# Reading a minibinder's interface with a rubrerythrin-domain protein

A methionine lies on the helical surface of our target, a rubrerythrin diiron-binding domain-containing protein from Bacillota. Its flexible, oily side chain belongs to a small hydrophobic patch bordered by charged and polar residues.

Target sequence: MQEIFLLEDLLDVLIDIEIMGQGHYKDLANQAEEETLTELFKALAKQEEAHEKLYKSLKEQYVNYTTSDVDEEYMAYLDALIKDNIDFMTQKKEVMSLEEAFDLAFRLEKDTILFLREAQRHLPKAEHDKIDGLVAQEQSHIVMLRQYRSQMI

Starting binder, 64 residues: MLEKLKEAYKELKEQGLTNKEILAMAKVKSKGGKYYLFLTGDEEPFDTKEDLIKFMEEVEKEEQ

In silico complex, binder last:
Amino acid sequence: MQEIFLLEDLLDVLIDIEIMGQGHYKDLANQAEEETLTELFKALAKQEEAHEKLYKSLKEQYVNYTTSDVDEEYMAYLDALIKDNIDFMTQKKEVMSLEEAFDLAFRLEKDTILFLREAQRHLPKAEHDKIDGLVAQEQSHIVMLRQYRSQMI
Amino acid sequence: MLEKLKEAYKELKEQGLTNKEILAMAKVKSKGGKYYLFLTGDEEPFDTKEDLIKFMEEVEKEEQ
Repeated sequence: MQEIFLLEDLLDVLIDIEIMGQGHYKDLANQAEEETLTELFKALAKQEEAHEKLYKSLKEQYVNYTTSDVDEEYMAYLDALIKDNIDFMTQKKEVMSLEEAFDLAFRLEKDTILFLREAQRHLPKAEHDKIDGLVAQEQSHIVMLRQYRSQMI
Repeated sequence: MLEKLKEAYKELKEQGLTNKEILAMAKVKSKGGKYYLFLTGDEEPFDTKEDLIKFMEEVEKEEQ
């Protein structure tokens, strides 16, 4: 039976989502026809890049950090979430409509929050305020995306 | 409250955001003509775009 490094796996998922998010927001900024939207998407891409760096730093700081007692049903849940994310990332479209592009952005932001909350459960309390701040920024992204999208419809 | 607003602004600058990008984020979230620097906080909003610009300029001055 192989040892599982839950925190490392969760941080790897977060890094992958942030890298895809960066590229996605840069593409949206390049395609935007209004200055406010161009600047908005550029801002979002920069925040995703900062988050990627932070997750990489956490991964380096907490190498081999594990919990000693793990619920088998919870492990199966997390394994399913991680595998679903891997499958999603390998099947992502390269060309998409504007509506599909917003759907992708919403998915990436929601998944980030989900995995941040799971990672937080395995981090020391000293790191929890940092995770709360990151969640707040991703929630802000969702609000901004929703407000802009509803103006288009 | 003021010190939290300054720290939030500095964090956005450390992330590489320009003042123009910060204004765009605040404009998309503006409601009732008010501008919010924190998008999840309970800060007092800026009454106008110009008030937010003045705030950002003042913080930059203090950093120099």

That methionine is the target's Met144, and the binder's second helix meets it with Met25, Val28 and Lys29. Each variant below makes two swaps in the current lead, the best binder so far. All structures and binding effects here are computed rather than measured.

## 1. Glu21 and Lys29

Aspartate in place of Glu21, with glutamine in place of Lys29, is computed to be unfavorable. The shorter Asp21 keeps the salt bridge to target Lys46 but no longer reaches target Glu39 or Lys42. Gln29 stays against target Met144 and adds a backbone hydrogen bond with target Gln147. Elsewhere, binder Glu11 and Gly16 lose hydrogen bonds, which may contribute to the cost.

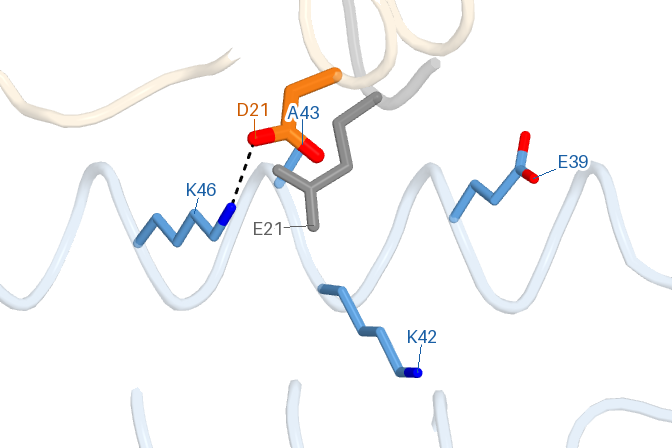
Aspartate (new, orange) replaces Glu21 (old, gray) beside target Glu39, Lys42, Ala43 and Lys46 (blue). Only one of the repeated predictions is pictured each time, with dashes for its possible hydrogen bonds; a bond that most other predictions lack is treated as absent in the text.

## 2. Leu17 and Glu21

With glutamate in place of Leu17 and alanine in place of Glu21, the predicted effect is strongly negative. The binder can no longer be placed reliably. Leu17 had nestled against target Ala43, Lys46 and Gln47, so plausible costs are burying a charge there and losing Glu21's salt bridge.

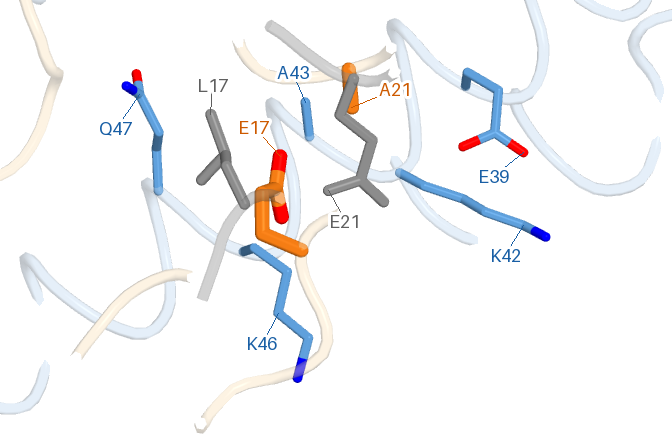
Glutamate replaces Leu17 and alanine replaces Glu21, near target Glu39, Ala43, Lys46 and Gln47.

## 3. Leu17 and Lys29

Asparagine in place of Leu17, plus aspartate in place of Lys29, is computed to be unfavorable. Asn17 hydrogen-bonds to the target's Gln47 and Ala43 backbone but leaves its Lys46, while Asp29 loses target Met144. New contacts, including some from binder Phe38, apparently cannot repay the lost packing.

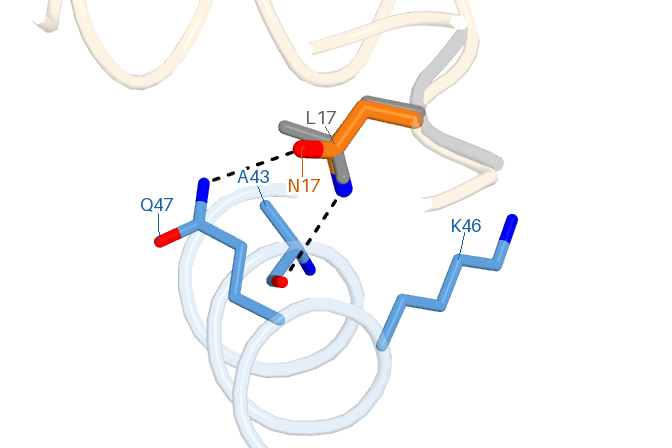
Asparagine replaces Leu17 beside target Ala43, Lys46 and Gln47.

## 4. Ala24 and Leu39

Glutamine in place of Ala24 and isoleucine in place of Leu39 have a large negative predicted effect, leaving the complex's geometry uncertain. In the current lead, little Ala24 faces target Glu39, and the loop's Leu39 rests on target Ser140. Glutamine may crowd the interface, though either swap could be responsible.

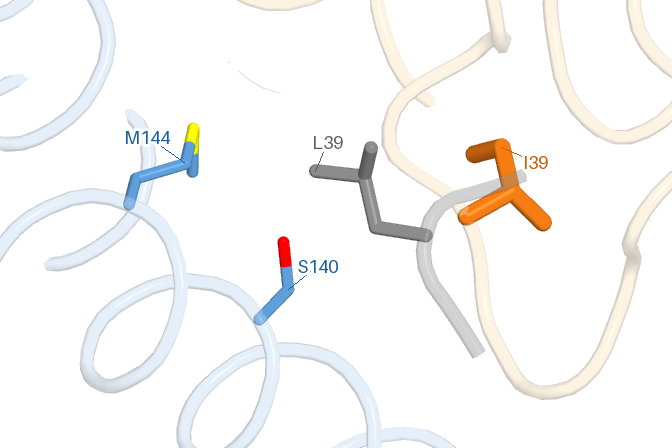
Isoleucine replaces Leu39, overlaid on the earlier pose near target Ser140 and Met144.

## 5. Gly16 and Glu21

Glutamate in place of Gly16, with tyrosine in place of Glu21, is computed to be highly unfavorable. No dependable binding mode emerges. Both original residues engage target Lys46, glycine through its backbone. The loop may need glycine's freedom to turn, and tyrosine cannot supply the salt bridge.

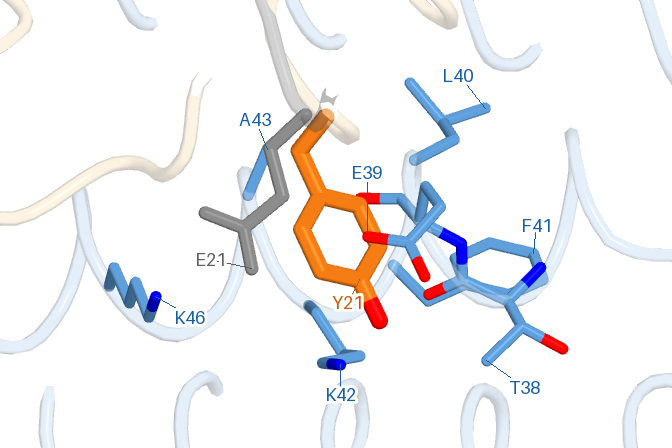
Tyrosine replaces Glu21, overlaid on the earlier pose near target Glu39, Lys42, Ala43 and Lys46.

## 6. Leu12 and Lys29

For isoleucine in place of Leu12 and glutamine in place of Lys29, the predicted effect is neutral, so the current lead stays. Position 12, in the first helix, still grazes target Gln47, and Gln29 preserves contact with target Met144. Glutamine's tolerance here suggests that Asp21 is the liability in variant 1.

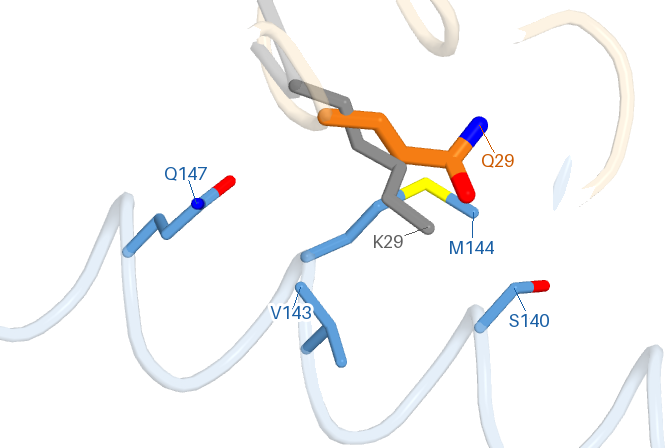
Glutamine replaces Lys29 near target Ser140, Val143, Met144 and Gln147.

## 7. Glu21 and Ala24

Asparagine in place of Glu21 and arginine in place of Ala24 are computed to be very unfavorable, with no trustworthy placement of the binder. Asparagine lacks the charge that pairs with target Lys46. Arginine could in principle attract target Glu39, but may be too bulky for alanine's space.

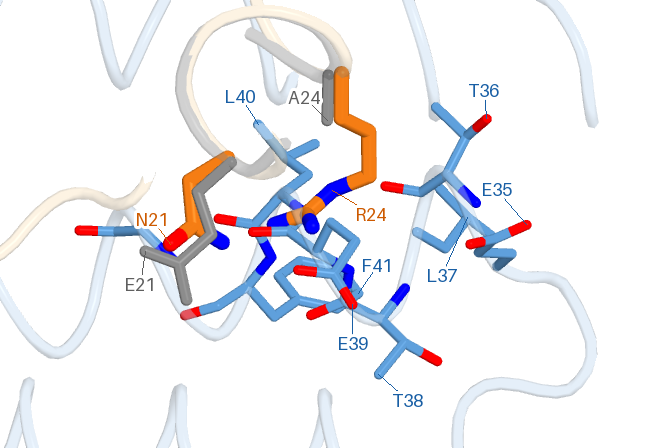
Asparagine replaces Glu21 and arginine replaces Ala24, overlaid on the earlier pose near target Thr36, Glu39 and Leu40.

## 8. Lys20 and Glu21

With isoleucine in place of Lys20 and valine in place of Glu21, the predicted effect is sharply negative. Where the binder sits becomes unclear. The original pair forms salt bridges with target Glu35 and Lys46, respectively. Their replacements are uncharged and branch near the backbone, which may also strain the helix.

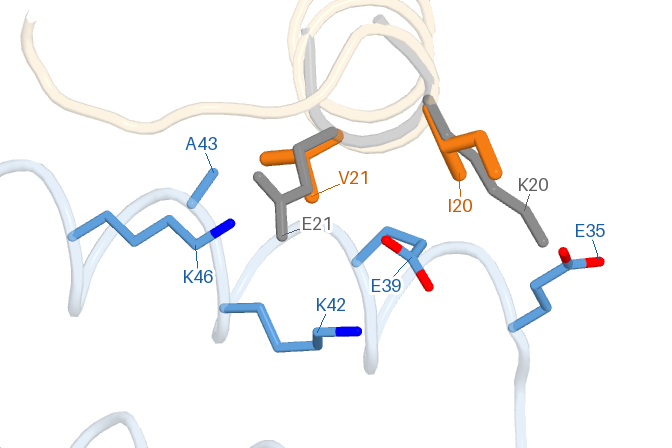
Isoleucine replaces Lys20 and valine replaces Glu21, near target Glu35, Glu39 and Lys46.

## 9. Glu11 and Lys20

Lysine in place of Glu11, alongside isoleucine in place of Lys20, is computed to be unfavorable. Lys11 drops the hydrogen bond to target Gln137 and finds no lasting partner. Ile20 still leans on target Glu39 but cannot pair with target Glu35. Either polar loss could matter.

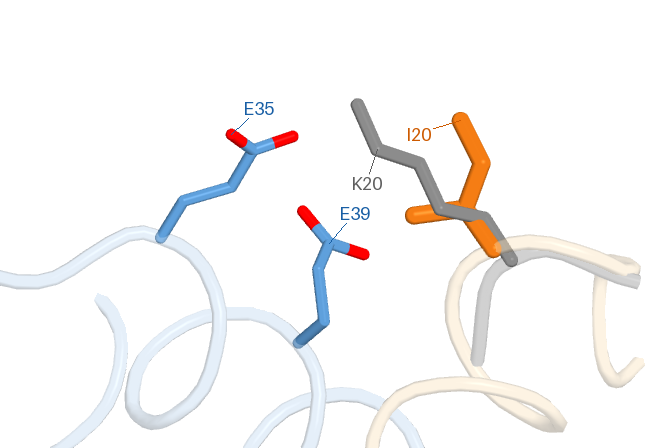
Isoleucine replaces Lys20 beside target Glu35 and Glu39.

## 10. Gln15 and Leu39

Isoleucine in place of Gln15 and glutamate in place of Leu39 leave predicted binding about unchanged, and neither is kept. Position 15 gives up hydrogen bonds to the target's Gln47 and Gln137 but lies against its Gln47 and Ala50. The new glutamate contacts target Gln137 and Ser140. Gains and losses seem to cancel.

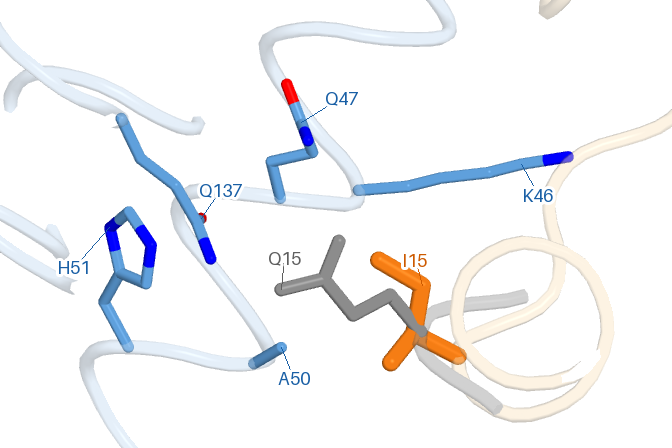
Isoleucine replaces Gln15 near target Gln47, Ala50 and Gln137.

## 11. Gln15 and Lys27

Arginine in place of both Gln15 and Lys27 is computed to be strongly unfavorable, and no convincing complex results. Lys27 had only skimmed target Thr36, whereas Gln15 sat among target Gln47, Ala50 and Gln137. Since isoleucine is tolerated there, arginine's size or charge seems a likelier problem than lost hydrogen bonds.

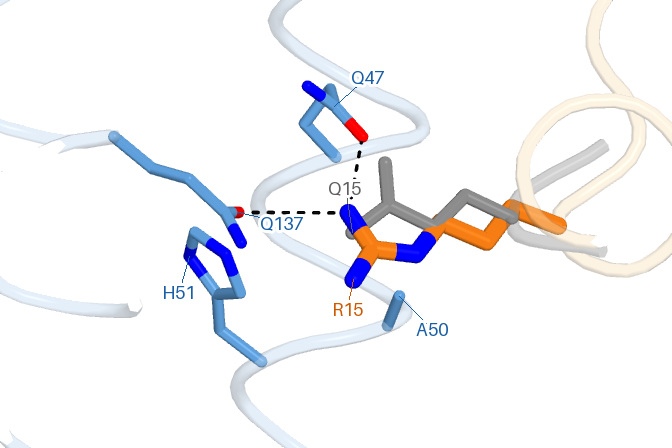
Arginine replaces Gln15 near target Gln47, Ala50, His51 and Gln137.

## 12. Lys27 and Thr40

With leucine in place of Lys27 and glutamine in place of Thr40, the predicted effect is positive, and this becomes the current lead. The contacts don't explain why. Before and after, position 27 only brushes target Thr36, and loop position 40 has no consistent target partner.

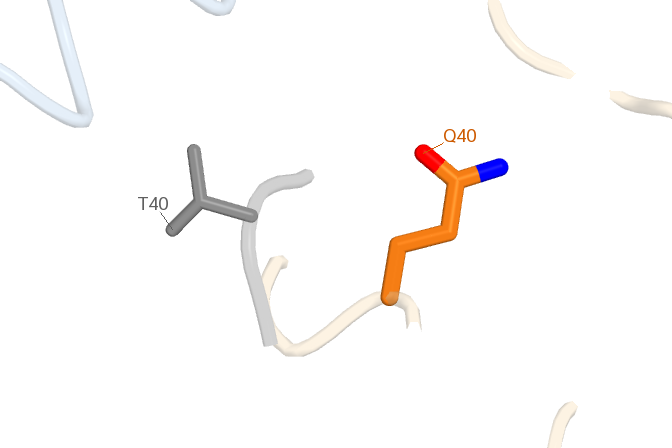
Glutamine replaces Thr40, with the old binder overlaid on the new pose.

## 13. Leu12 and Leu17

Glutamate in place of Leu12, with isoleucine in place of Leu17, is computed to be unfavorable. Glu12 hydrogen-bonds to target Gln47 and Gln137, but binder Glu11 and Gln15 lose their bonds to that pair. Ile17 also loses target Ala43, suggesting that shape matters here as well as hydrophobicity.

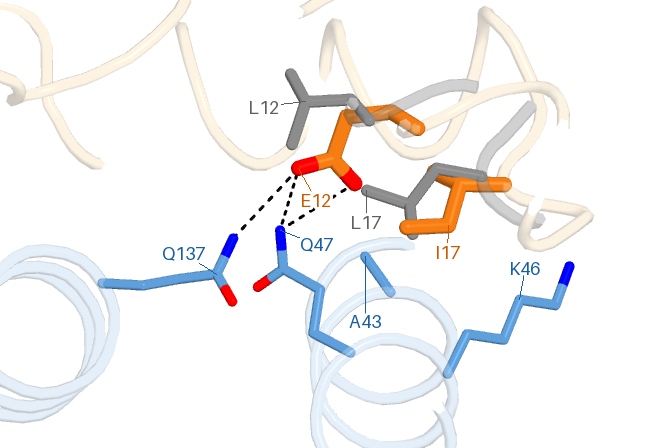
Glutamate replaces Leu12 and isoleucine replaces Leu17, near target Ala43, Lys46, Gln47 and Gln137.

## 14. Leu12 and Leu17

Phenylalanine in place of Leu12 and glutamine in place of Leu17 have a negative predicted effect. Phe12 remains marginal to the interface. Gln17 bonds to the backbone of target Ala43 but loses leucine's packing against target Lys46 and Gln47. The hydrogen bonds from binder Glu11 and Gln15 vanish again, possibly adding to the cost.

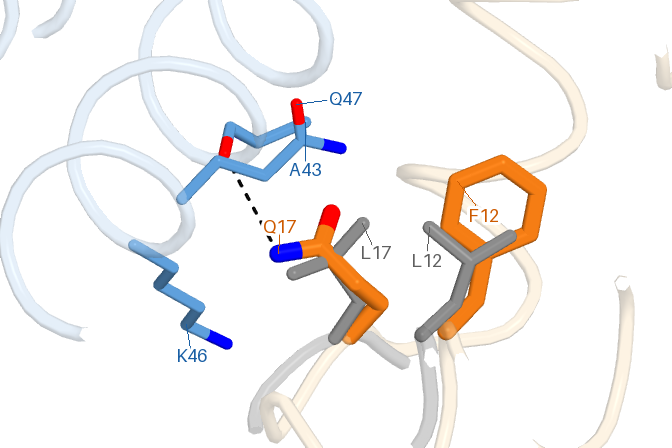
Phenylalanine replaces Leu12 and glutamine replaces Leu17, near target Ala43, Lys46 and Gln47.

## 15. Lys29 and Val59

Leucine in place of Lys29, plus glutamine in place of Val59, is computed to be neutral and is not carried forward. Position 29 keeps target Met144 and trades the current lead's hydrogen bond to target Ser140 for contact with target Val143, perhaps an even exchange. Position 59, in the third helix, stays outside the interface.

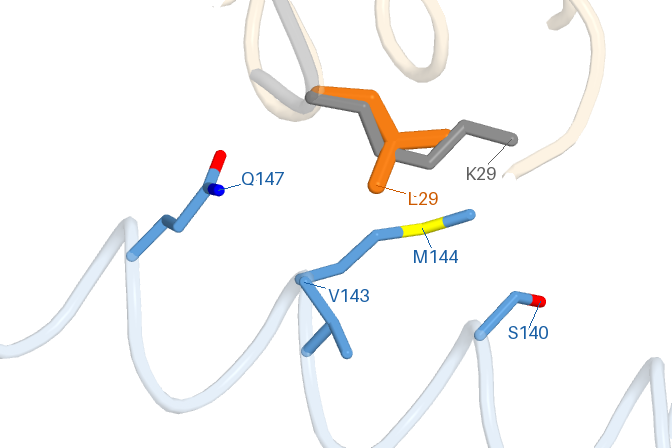
Leucine replaces Lys29 near target Ser140, Val143 and Met144.

## 16. Leu12 and Glu63

Tyrosine in place of Leu12 and leucine in place of Glu63 are computed to be favorable, and both join the current lead. Tyr12 keeps a faint contact with target Gln47 and just reaches target Gln137, while position 63 has no stable target contact either way. Such small differences leave the gain unexplained.

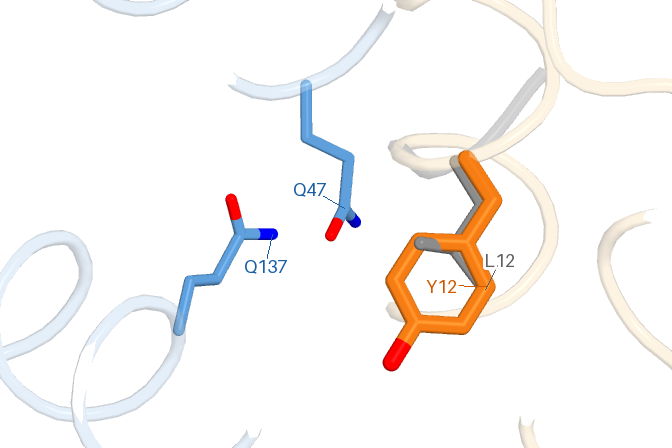
Tyrosine replaces Leu12 beside target Gln47 and Gln137.

## 17. Ser30 and Tyr36

For leucine in place of Ser30 and tryptophan in place of Tyr36, the predicted effect is strongly negative. Ser30's glancing contact with target Gln147 disappears, and position 36 has no regular target partner in either design. That hardly explains the drop, though larger side chains might distort the binder's loop.

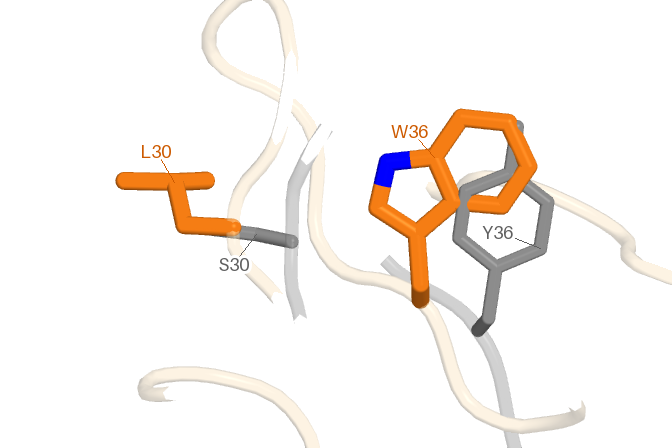
Leucine replaces Ser30 and tryptophan replaces Tyr36.

## What this target wants

The best design is variant 16, predicted to be far better than the start, with a confidently modelled interface. It carries Tyr12, Leu27, Gln40 and Leu63. In this complex, Leu27 settles against target Thr36 and Gln40 against target Ala136.

Final sequence: MLEKLKEAYKEYKEQGLTNKEILAMALVKSKGGKYYLFLQGDEEPFDTKEDLIKFMEEVEKELQ

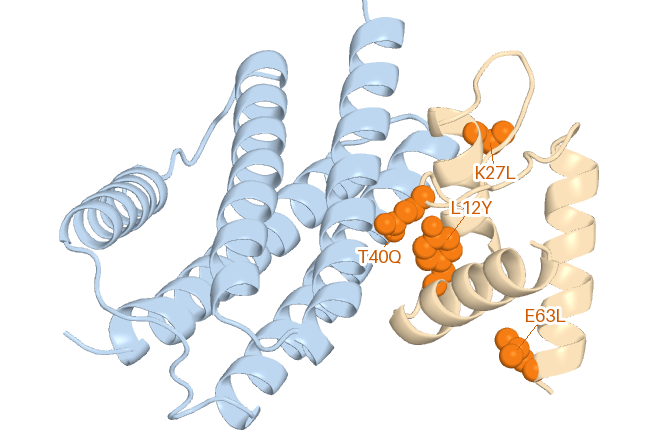
The final complex shows the target in pale blue, the binder in pale orange and the changed side chains as orange spheres.

Because the swaps come in pairs, lessons about single positions are inferences. The predictions favor a hydrophobic center, with binder Leu17 against target Ala43, Lys46 and Gln47. Binder Met25 and Val28, never varied, cover target Leu40, Ala43 and Met144. Binder position 29 accepts lysine, glutamine or leucine, all of which reach that methionine.

Around this center, the predictions favor matched polar partners: binder Glu21 and the Gly16 backbone for target Lys46, binder Lys20 for target Glu35, and binder Glu11 and Gln15 for the target's Gln47 and Gln137 pair, although isoleucine is tolerated at 15.

Every variant that replaces Leu17 or Glu21 fares worse, even with a close chemical relative. The predictions therefore favor keeping both, leaving binder positions 16 and 24 small, and avoiding arginine at 15 or added bulk at 30 and 36 together.